# Single changes to a nanobody against an HMA domain-containing protein

The starting design was a 124-residue nanobody (VHH) that could not be placed on its target with confidence, so it had no dependable interface. The target was an HMA domain-containing protein from Sulfodiicoccus acidiphilus, possibly represented here by a single domain. All structures and outcomes were computed, with each design judged at its predicted interface, and none was measured.

Target sequence: MSEFRAELTVTDVTCDRCARRVEEALKSLEGVREVKVELLPSGRALVSLSLTRELGEDLIREALRNASAGTRHNYTILHYTVVG

Starting nanobody: QVQLVESGGGSVQAGGSLRLSCAASGSIALLPIVAWFRQAPGKGREGVAVIDVRERYADAVKGRFTISQDNAKNTLYLQMNSLKPEDTAMYYCAAAEKFRSFTFGTLGSIMDYWGQGTQVTVSS

A model of the two together, with the target as the first chain:
């Protein structure tokens, strides 16, 4: 079975609540099997995705935007890499 | 296009503290690599602290300096504690638009934007 992985650095993810919003938003996307969020200094997070298919960066960006809607945060992708 | 403006420099006695600020004209949240450099008179410009994925520091300042970023205020900071006369230098903030591999020795070559600098003078 083919497995895809992606890593992204996201800004404005500042606490455990933000990390859970990001995790839940990305888990709800079709093709996402696992989401791991590590909080980093200065309001960044490293997000690792296990995928059953490739996901476009735009789909991920929109999910993060929706997860931050109505909050004081703006979850923005700083770097996105698909890992073979 | 991003403009960077440093402030917070000045004169302090050894053992003192200063906090430098770097205000960005564009969104600092969109800059994947942000850093502080310094240049003492007659010496080359050297990297002091950087944020890319994680915070990293030059050996000479580890444990004394802290780099941080406040996206709401669009500002990069350098908290400098336990200052020594050898920390006397012009301090610059800098940023890159893209992720690139680097060492502290090559960090300056990947920066796209530079501030004009703020002077820090530490007297004995």
């Amino acid at each position: 079975m083919s497995e895809f992985r992606a890593e992204l650095t996201v800004t404005d993810v500042t606490c455990d609540r933000c990390a859970r919003r990001v995790e839940e938003a990305l888990k709800s996307l079709e093709g996402v099997r696992e989401v791991k969020v590590e909080l980093l200094p200065s309001g960044r997070a490293l997000v690792s995705l296990s995928l059953t298919r490739e996901l476009g960066e735009d789909l991920i960006r929109e999910a993060l935007r929706n997860a931050s809607a109505g909050t004081r945060h703006n979850y923005t992708i700083l770097h996105y890499t698909v890992v073979g | 296009q991003v403009q960077l403006v440093e402030s917070g420099g000045g004169s302090v006695q050894a053992g003192g503290s200063l906090r430098l600020s770097c205000a960005a004209s564009g969104s600092i949240a969109l800059l994947p690599i942000v850093a502080w450099f310094r240049q003492a008179p007659g010496k080359g410009r050297e990297g002091v602290a950087v944020i890319d994925v994680r915070e990293r520091y030059a050996d000479a300042v580890k444990g004394r300096f802290t780099i941080s970023q406040d996206n709401a205020k669009n500002t990069l900071y350098l908290q400098m504690n336990s200052l020594k006369p050898e920390d006397t230098a012009m301090y610059y903030c800098a940023a890159a638009e893209k992720f690139r591999s680097f060492t502290f020795g090559t960090l300056g070559s990947i920066m796209d934007y530079w501030g004009q600098g703020t002077q820090v003078t530490v007297s004995s």

Residues are numbered sequentially along each chain, without an antibody numbering scheme. Each round made one change to the reference, meaning the best design up to that point.

## 1. V34D

The first change replaced the binder's V34, in CDR1, with aspartate. The valine had no contacts that could be assigned reliably. Against the target, the V34D variant was predicted to perform worse than the reference.

Its placement was also uncertain, so contacts could not explain the result. Putting a charge in place of a hydrophobic side chain may have disturbed the base of the loop. V34 was retained.

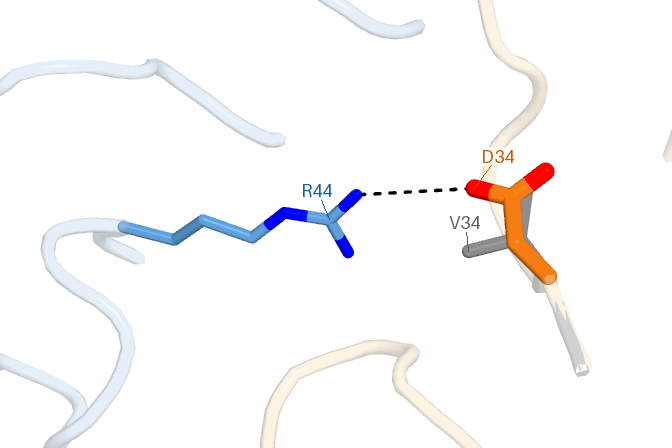
V34D near target R44, with the old binder laid onto the new pose, the old side chain in gray, the new one in orange and target residues in blue. In every panel, a dashed line is a polar contact in that particular model; the description keeps to bonds found in a majority of the models.

## 2. L31Y

The binder's L31, also in CDR1 and likewise without a defined contact, became tyrosine. The L31Y variant was predicted to bind the target better.

The model now showed a defined pose, with a backbone hydrogen bond between binder Y31 and target R44. Such a bond does not require an aromatic ring, so any benefit of tyrosine was probably indirect, perhaps through the loop's conformation at this stage. L31Y was carried forward.

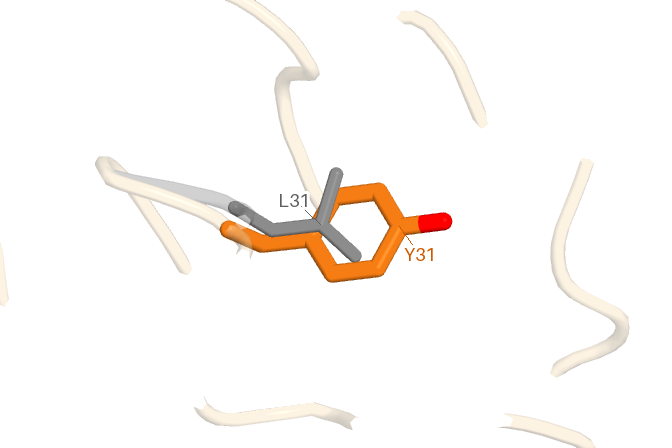
L31Y in close-up, with no target residue near enough to be drawn.

## 3. A29Q

The binder's A29, in CDR1, made only glancing contact with target T11 and L78 before it was changed to glutamine. For A29Q, the computed call was an improvement.

Q29 formed a backbone hydrogen bond to target T11, which lies in a strand. Strands can offer regular hydrogen-bonding partners to an adjacent loop, and the change may have helped CDR1 settle into that position without the glutamine side chain itself gripping the target. A29Q joined the reference.

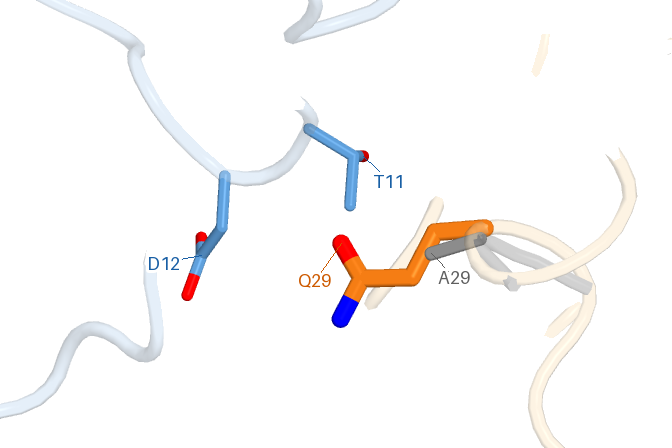
A29Q beside target T11 and D12.

## 4. Q29H

Binder Q29, with its backbone hydrogen bond to target T11, was next replaced by histidine. The predicted effect of Q29H was to reduce binding sharply.

The variant could no longer be placed reliably. A rigid imidazole ring may be harder to accommodate here than a small methyl group or a flexible glutamine, although no specific clash could be identified. Q29 stayed.

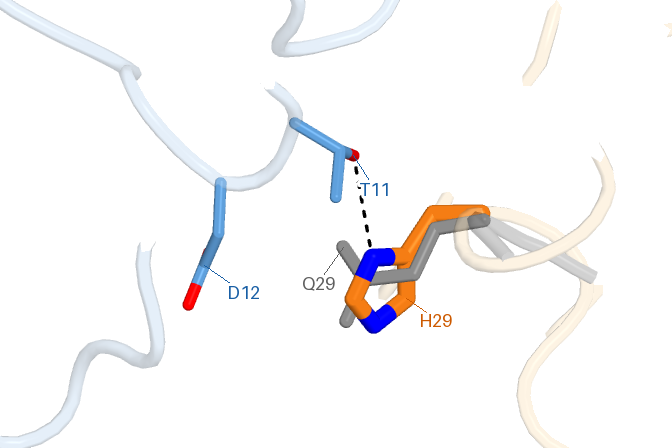
Q29H beside target T11 and D12.

## 5. E55I

In CDR2, the binder's E55 rested against P41 in a target loop. It was changed to isoleucine. Against the target, the E55I variant performed far worse than the reference in the prediction.

No dependable pose remained. A hydrophobic side chain might seem a natural partner for proline, but isoleucine also removed a negative charge and introduced branching near the backbone. This round alone could not separate those effects, and E55 was kept.

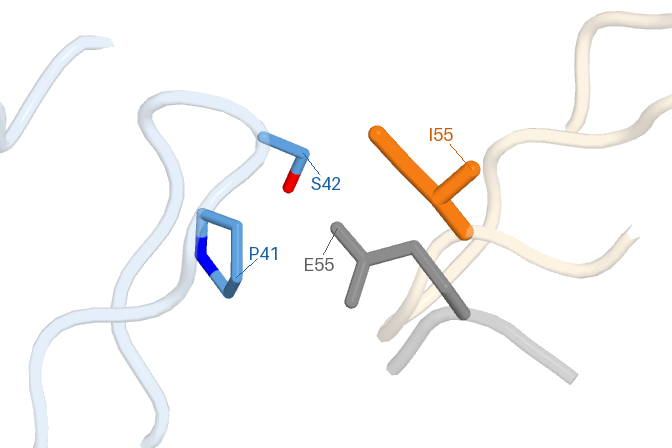
E55I near target P41 and S42.

## 6. E55Q

The same binder glutamate, lying against target P41, was changed to glutamine, which has nearly the same shape but no charge. The E55Q variant was predicted to bind the target much worse.

The pose again became uncertain. Both replacements removed the carboxylate, suggesting that the charge mattered, perhaps for the conformation of CDR2 or for broader electrostatics. The contact with proline did not explain such a dependence. The reference was unchanged.

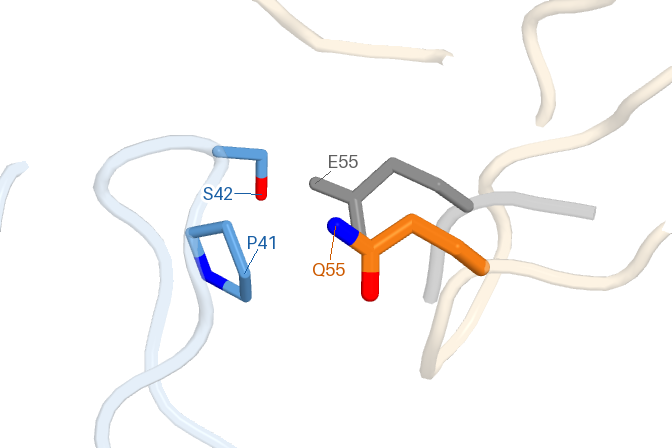
E55Q near target P41 and S42.

## 7. F99T

The binder's F99, in CDR3, lay against H79 on a target strand and was replaced by threonine. For F99T, the computed call was worse.

T99 stayed in contact with target H79 and added a hydrogen bond to it, so the contacts alone did not account for the decline. Threonine's branched shape may have fitted poorly enough to outweigh the new bond. The change was not adopted.

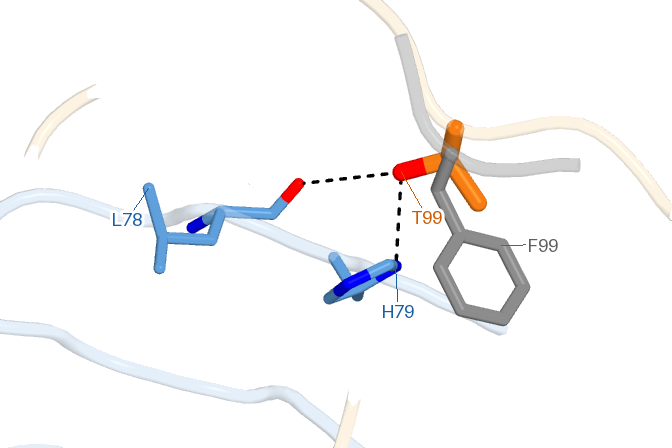
F99T beside target L78 and H79.

## 8. F99S

Binder F99, still resting on target H79, was this time changed to serine. In the model, F99S boosted binding.

Like threonine, S99 both touched target H79 and hydrogen-bonded to it. In addition, binder P32 and D52 gained backbone hydrogen bonds to H79, while binder E55 lost its contact with target P41. Serine differs from threonine only by lacking a methyl group, so its smaller, unbranched side chain plausibly let the three CDRs close around the histidine. F99S was carried forward.

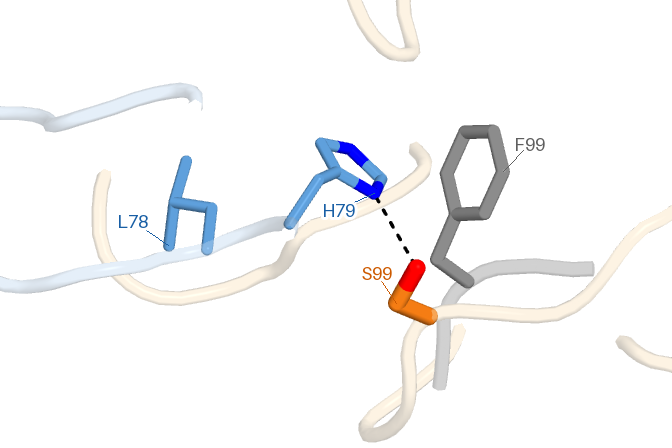
F99S beside target L78 and H79.

## 9. I51E

The binder's I51, in CDR2, nestled against target S42 and R44. It was changed to glutamate. Against the target, the I51E variant was predicted to perform far worse than the reference.

The model gave no trustworthy placement, and thus no evidence of a salt bridge to the nearby arginine. Arginine has a nonpolar stem as well as a charged tip, and isoleucine may have suited that stem while also supporting CDR2. A carboxylate would serve poorly in either role. I51 was retained.

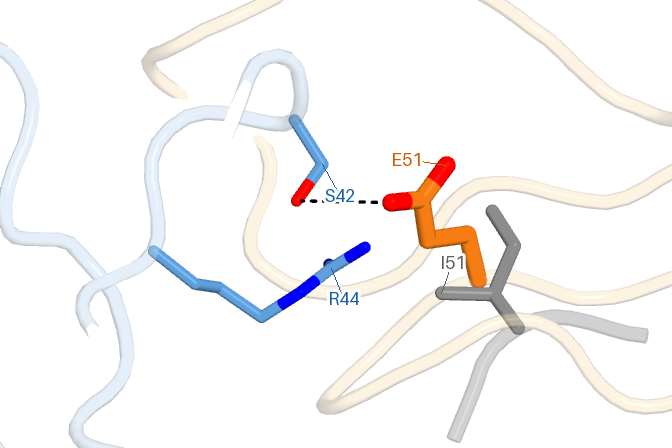
I51E beside target S42 and R44.

## 10. P32G

Binder P32, in CDR1, made backbone hydrogen bonds to target R44 and H79 and sat against target L78. It became glycine. The P32G variant was expected from the model to bind the target much worse.

The interface was no longer well defined. Proline restricts the backbone and offers a nonpolar ring, whereas glycine is flexible and has no side chain. The change probably both loosened the loop and removed the surface that met L78. P32 stayed.

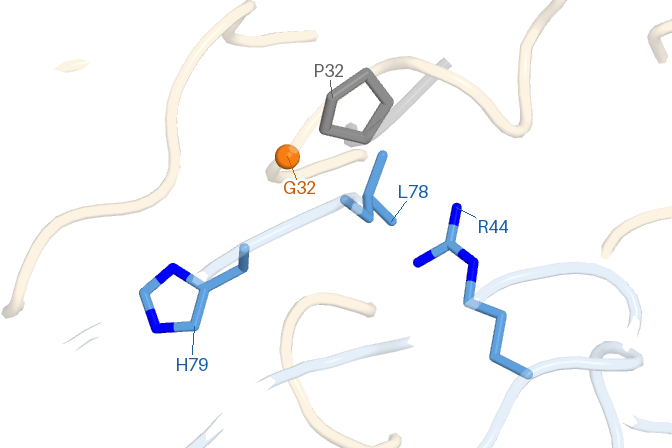
P32G with target R44, L78 and H79.

## 11. D52G

The binder's D52, in CDR2, also formed backbone hydrogen bonds to target R44 and H79, and was changed to glycine. For D52G, the computed call was far worse.

This variant also lacked a reliable pose. Glycine can form backbone hydrogen bonds, but its flexibility may have left CDR2 poorly arranged for them. Loss of a negative charge near the target's arginine could also have contributed. D52 was kept.

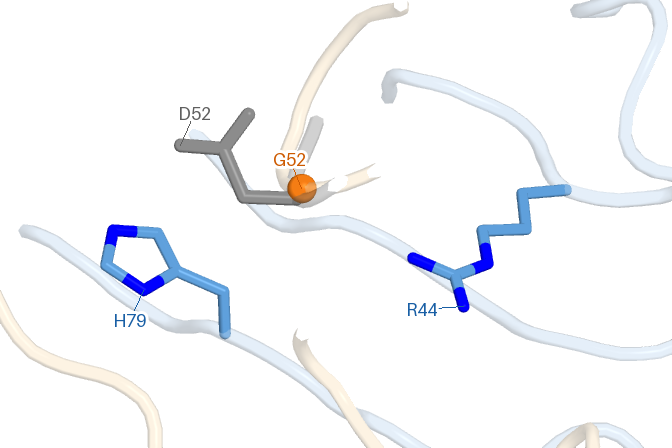
D52G with target R44 and H79.

## 12. L30F

Binder L30, in CDR1, leaned on target T76 and was replaced by phenylalanine. The modelled effect of L30F was to strengthen binding.

F30 kept the contact with T76 and extended to target T11 and N74. These residues are polar, but their methyl and methylene groups offer surface for nonpolar packing, which the broad phenyl ring probably covered more fully than leucine had. L30F entered the reference.

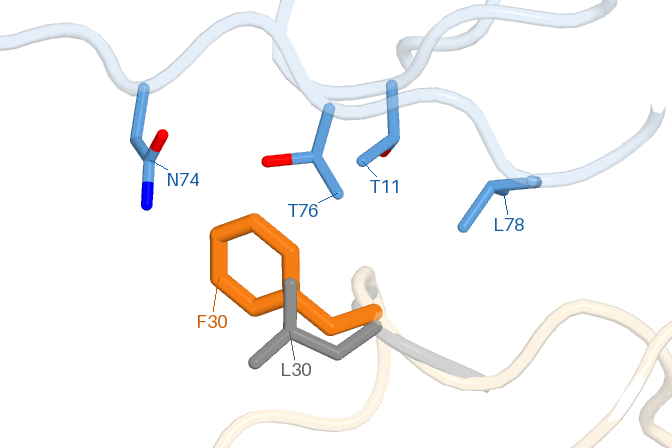
L30F with target T11, N74, T76 and L78.

## 13. Y31L

Binder Y31, which made a backbone hydrogen bond to target R44, was returned to the original leucine. Against the target, the Y31L variant was predicted to perform on par with the reference.

L31 made the same backbone bond. Tyrosine had helped in round 2, but the changes adopted since then apparently held the loop in place without it. The reference kept Y31.

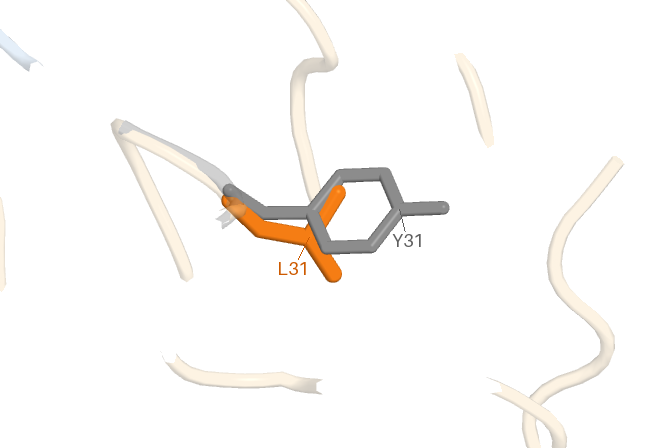
Y31L in close-up, with no target residue near enough to be drawn.

## 14. F30H

The binder's F30, lying across target T11, N74 and T76, was changed to histidine. The F30H variant was predicted to bind the target far worse.

H30 retained only the contact with T76, and a new contact between binder V53 and target H79 did not compensate. Histidine is aromatic but smaller and more polar than phenylalanine. Together with round 12, this suggested that the site favored a broad hydrophobic surface, and that a ring alone was insufficient. F30 stayed.

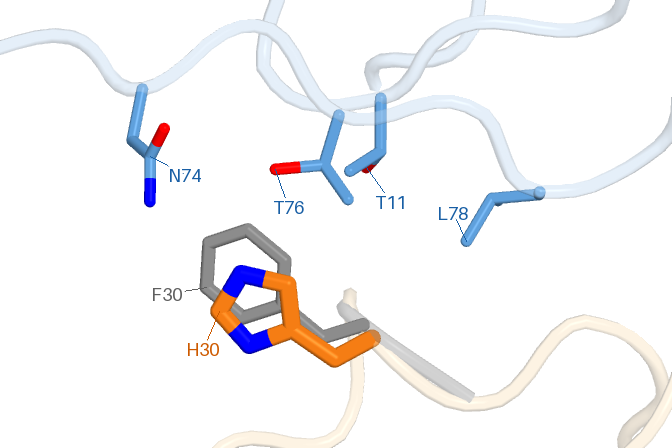
F30H with target T11, N74, T76 and L78.

## 15. S101R

Binder S101, in CDR3, had no consistent contact with the target and was replaced by arginine. For S101R, the computed call was essentially no difference.

R101 found no stable partner either. The position probably lay outside the working interface, where a long, charged side chain could be tolerated without contributing. The change was not adopted.

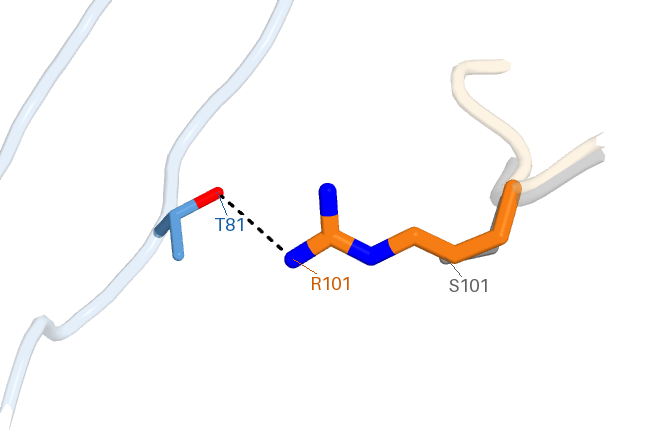
S101R near target T81.

## 16. Q29A

Binder Q29, hydrogen-bonded through the backbone to target T11, was returned to alanine. In the prediction, Q29A left binding about as it was.

A29 now made the backbone bond that it had lacked before round 3. As at position 31, a side chain that had helped earlier appeared dispensable once the surrounding interface was established. Q29 remained in the reference.

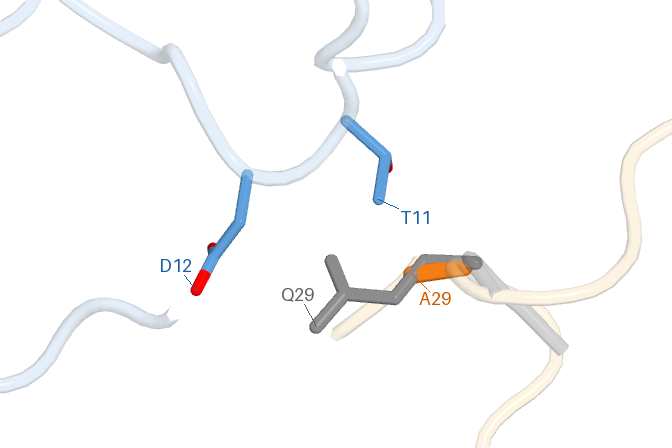
Q29A beside target T11 and D12.

## 17. E97D

The binder's E97, in CDR3, made no lasting contact with the target and was shortened to aspartate. Against the target, the E97D variant was predicted to perform about as well as the reference.

D97 likewise did not engage the target. Preserving the charge at a position without target contacts presumably altered little, and E97 was retained.

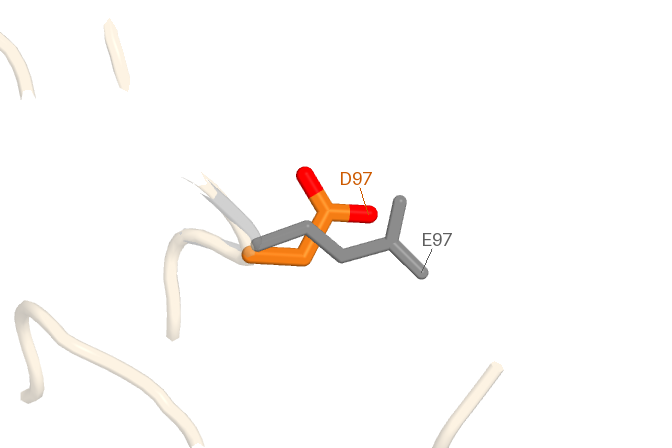
E97D in close-up, with no target residue near enough to be drawn.

## The final design

The best design was A29Q/L30F/L31Y/F99S, the reference since round 12. It was predicted to bind far better than the starting nanobody, and its modelled interface was confident.

Final nanobody: QVQLVESGGGSVQAGGSLRLSCAASGSIQFYPIVAWFRQAPGKGREGVAVIDVRERYADAVKGRFTISQDNAKNTLYLQMNSLKPEDTAMYYCAAAEKSRSFTFGTLGSIMDYWGQGTQVTVSS

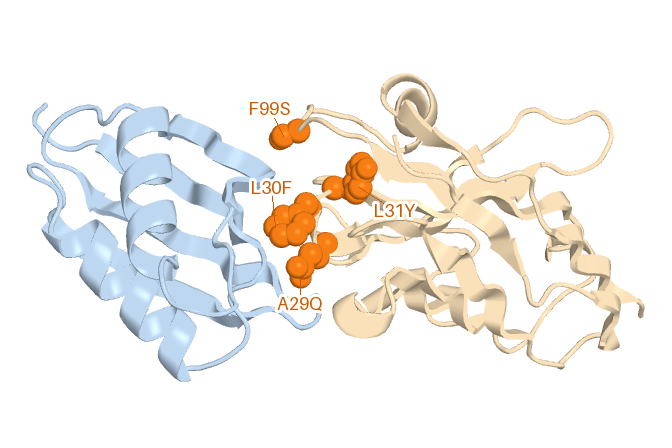
The whole final complex, with the target in pale blue, the binder in pale orange and side chains that differ from the start as orange spheres.

## What the predictions favor for this target

The predictions favored a binder that anchors its loops through backbone hydrogen bonds to target T11, R44 and H79. In CDR1, this went with a rigid proline at position 32, against target L78, and a large hydrophobic ring at position 30, across target T11, N74 and T76. Positions 29 and 31 bonded through the backbone. In the final design, glutamine or alanine served at 29 and tyrosine or leucine at 31, although the two reversions were never tested together.

In CDR2, the favored residues were hydrophobic I51 against target S42 and R44, and D52 bonded to target R44 and H79. Glutamate was preferred at 55 when tested, though its contact with target P41 later disappeared. Binder R54 formed a salt bridge with target E38, and framework N71 hydrogen-bonded to the backbone of target S42, but neither was varied. In CDR3, position 99 favored a small, unbranched hydroxyl side chain facing target H79, while the changes tried at 97 and 101 made little difference.

The predictions argued against glycine at binder positions 32 or 52, histidine at 29 or 30, an acidic residue at 34 or 51, isoleucine or glutamine at 55, and threonine at 99.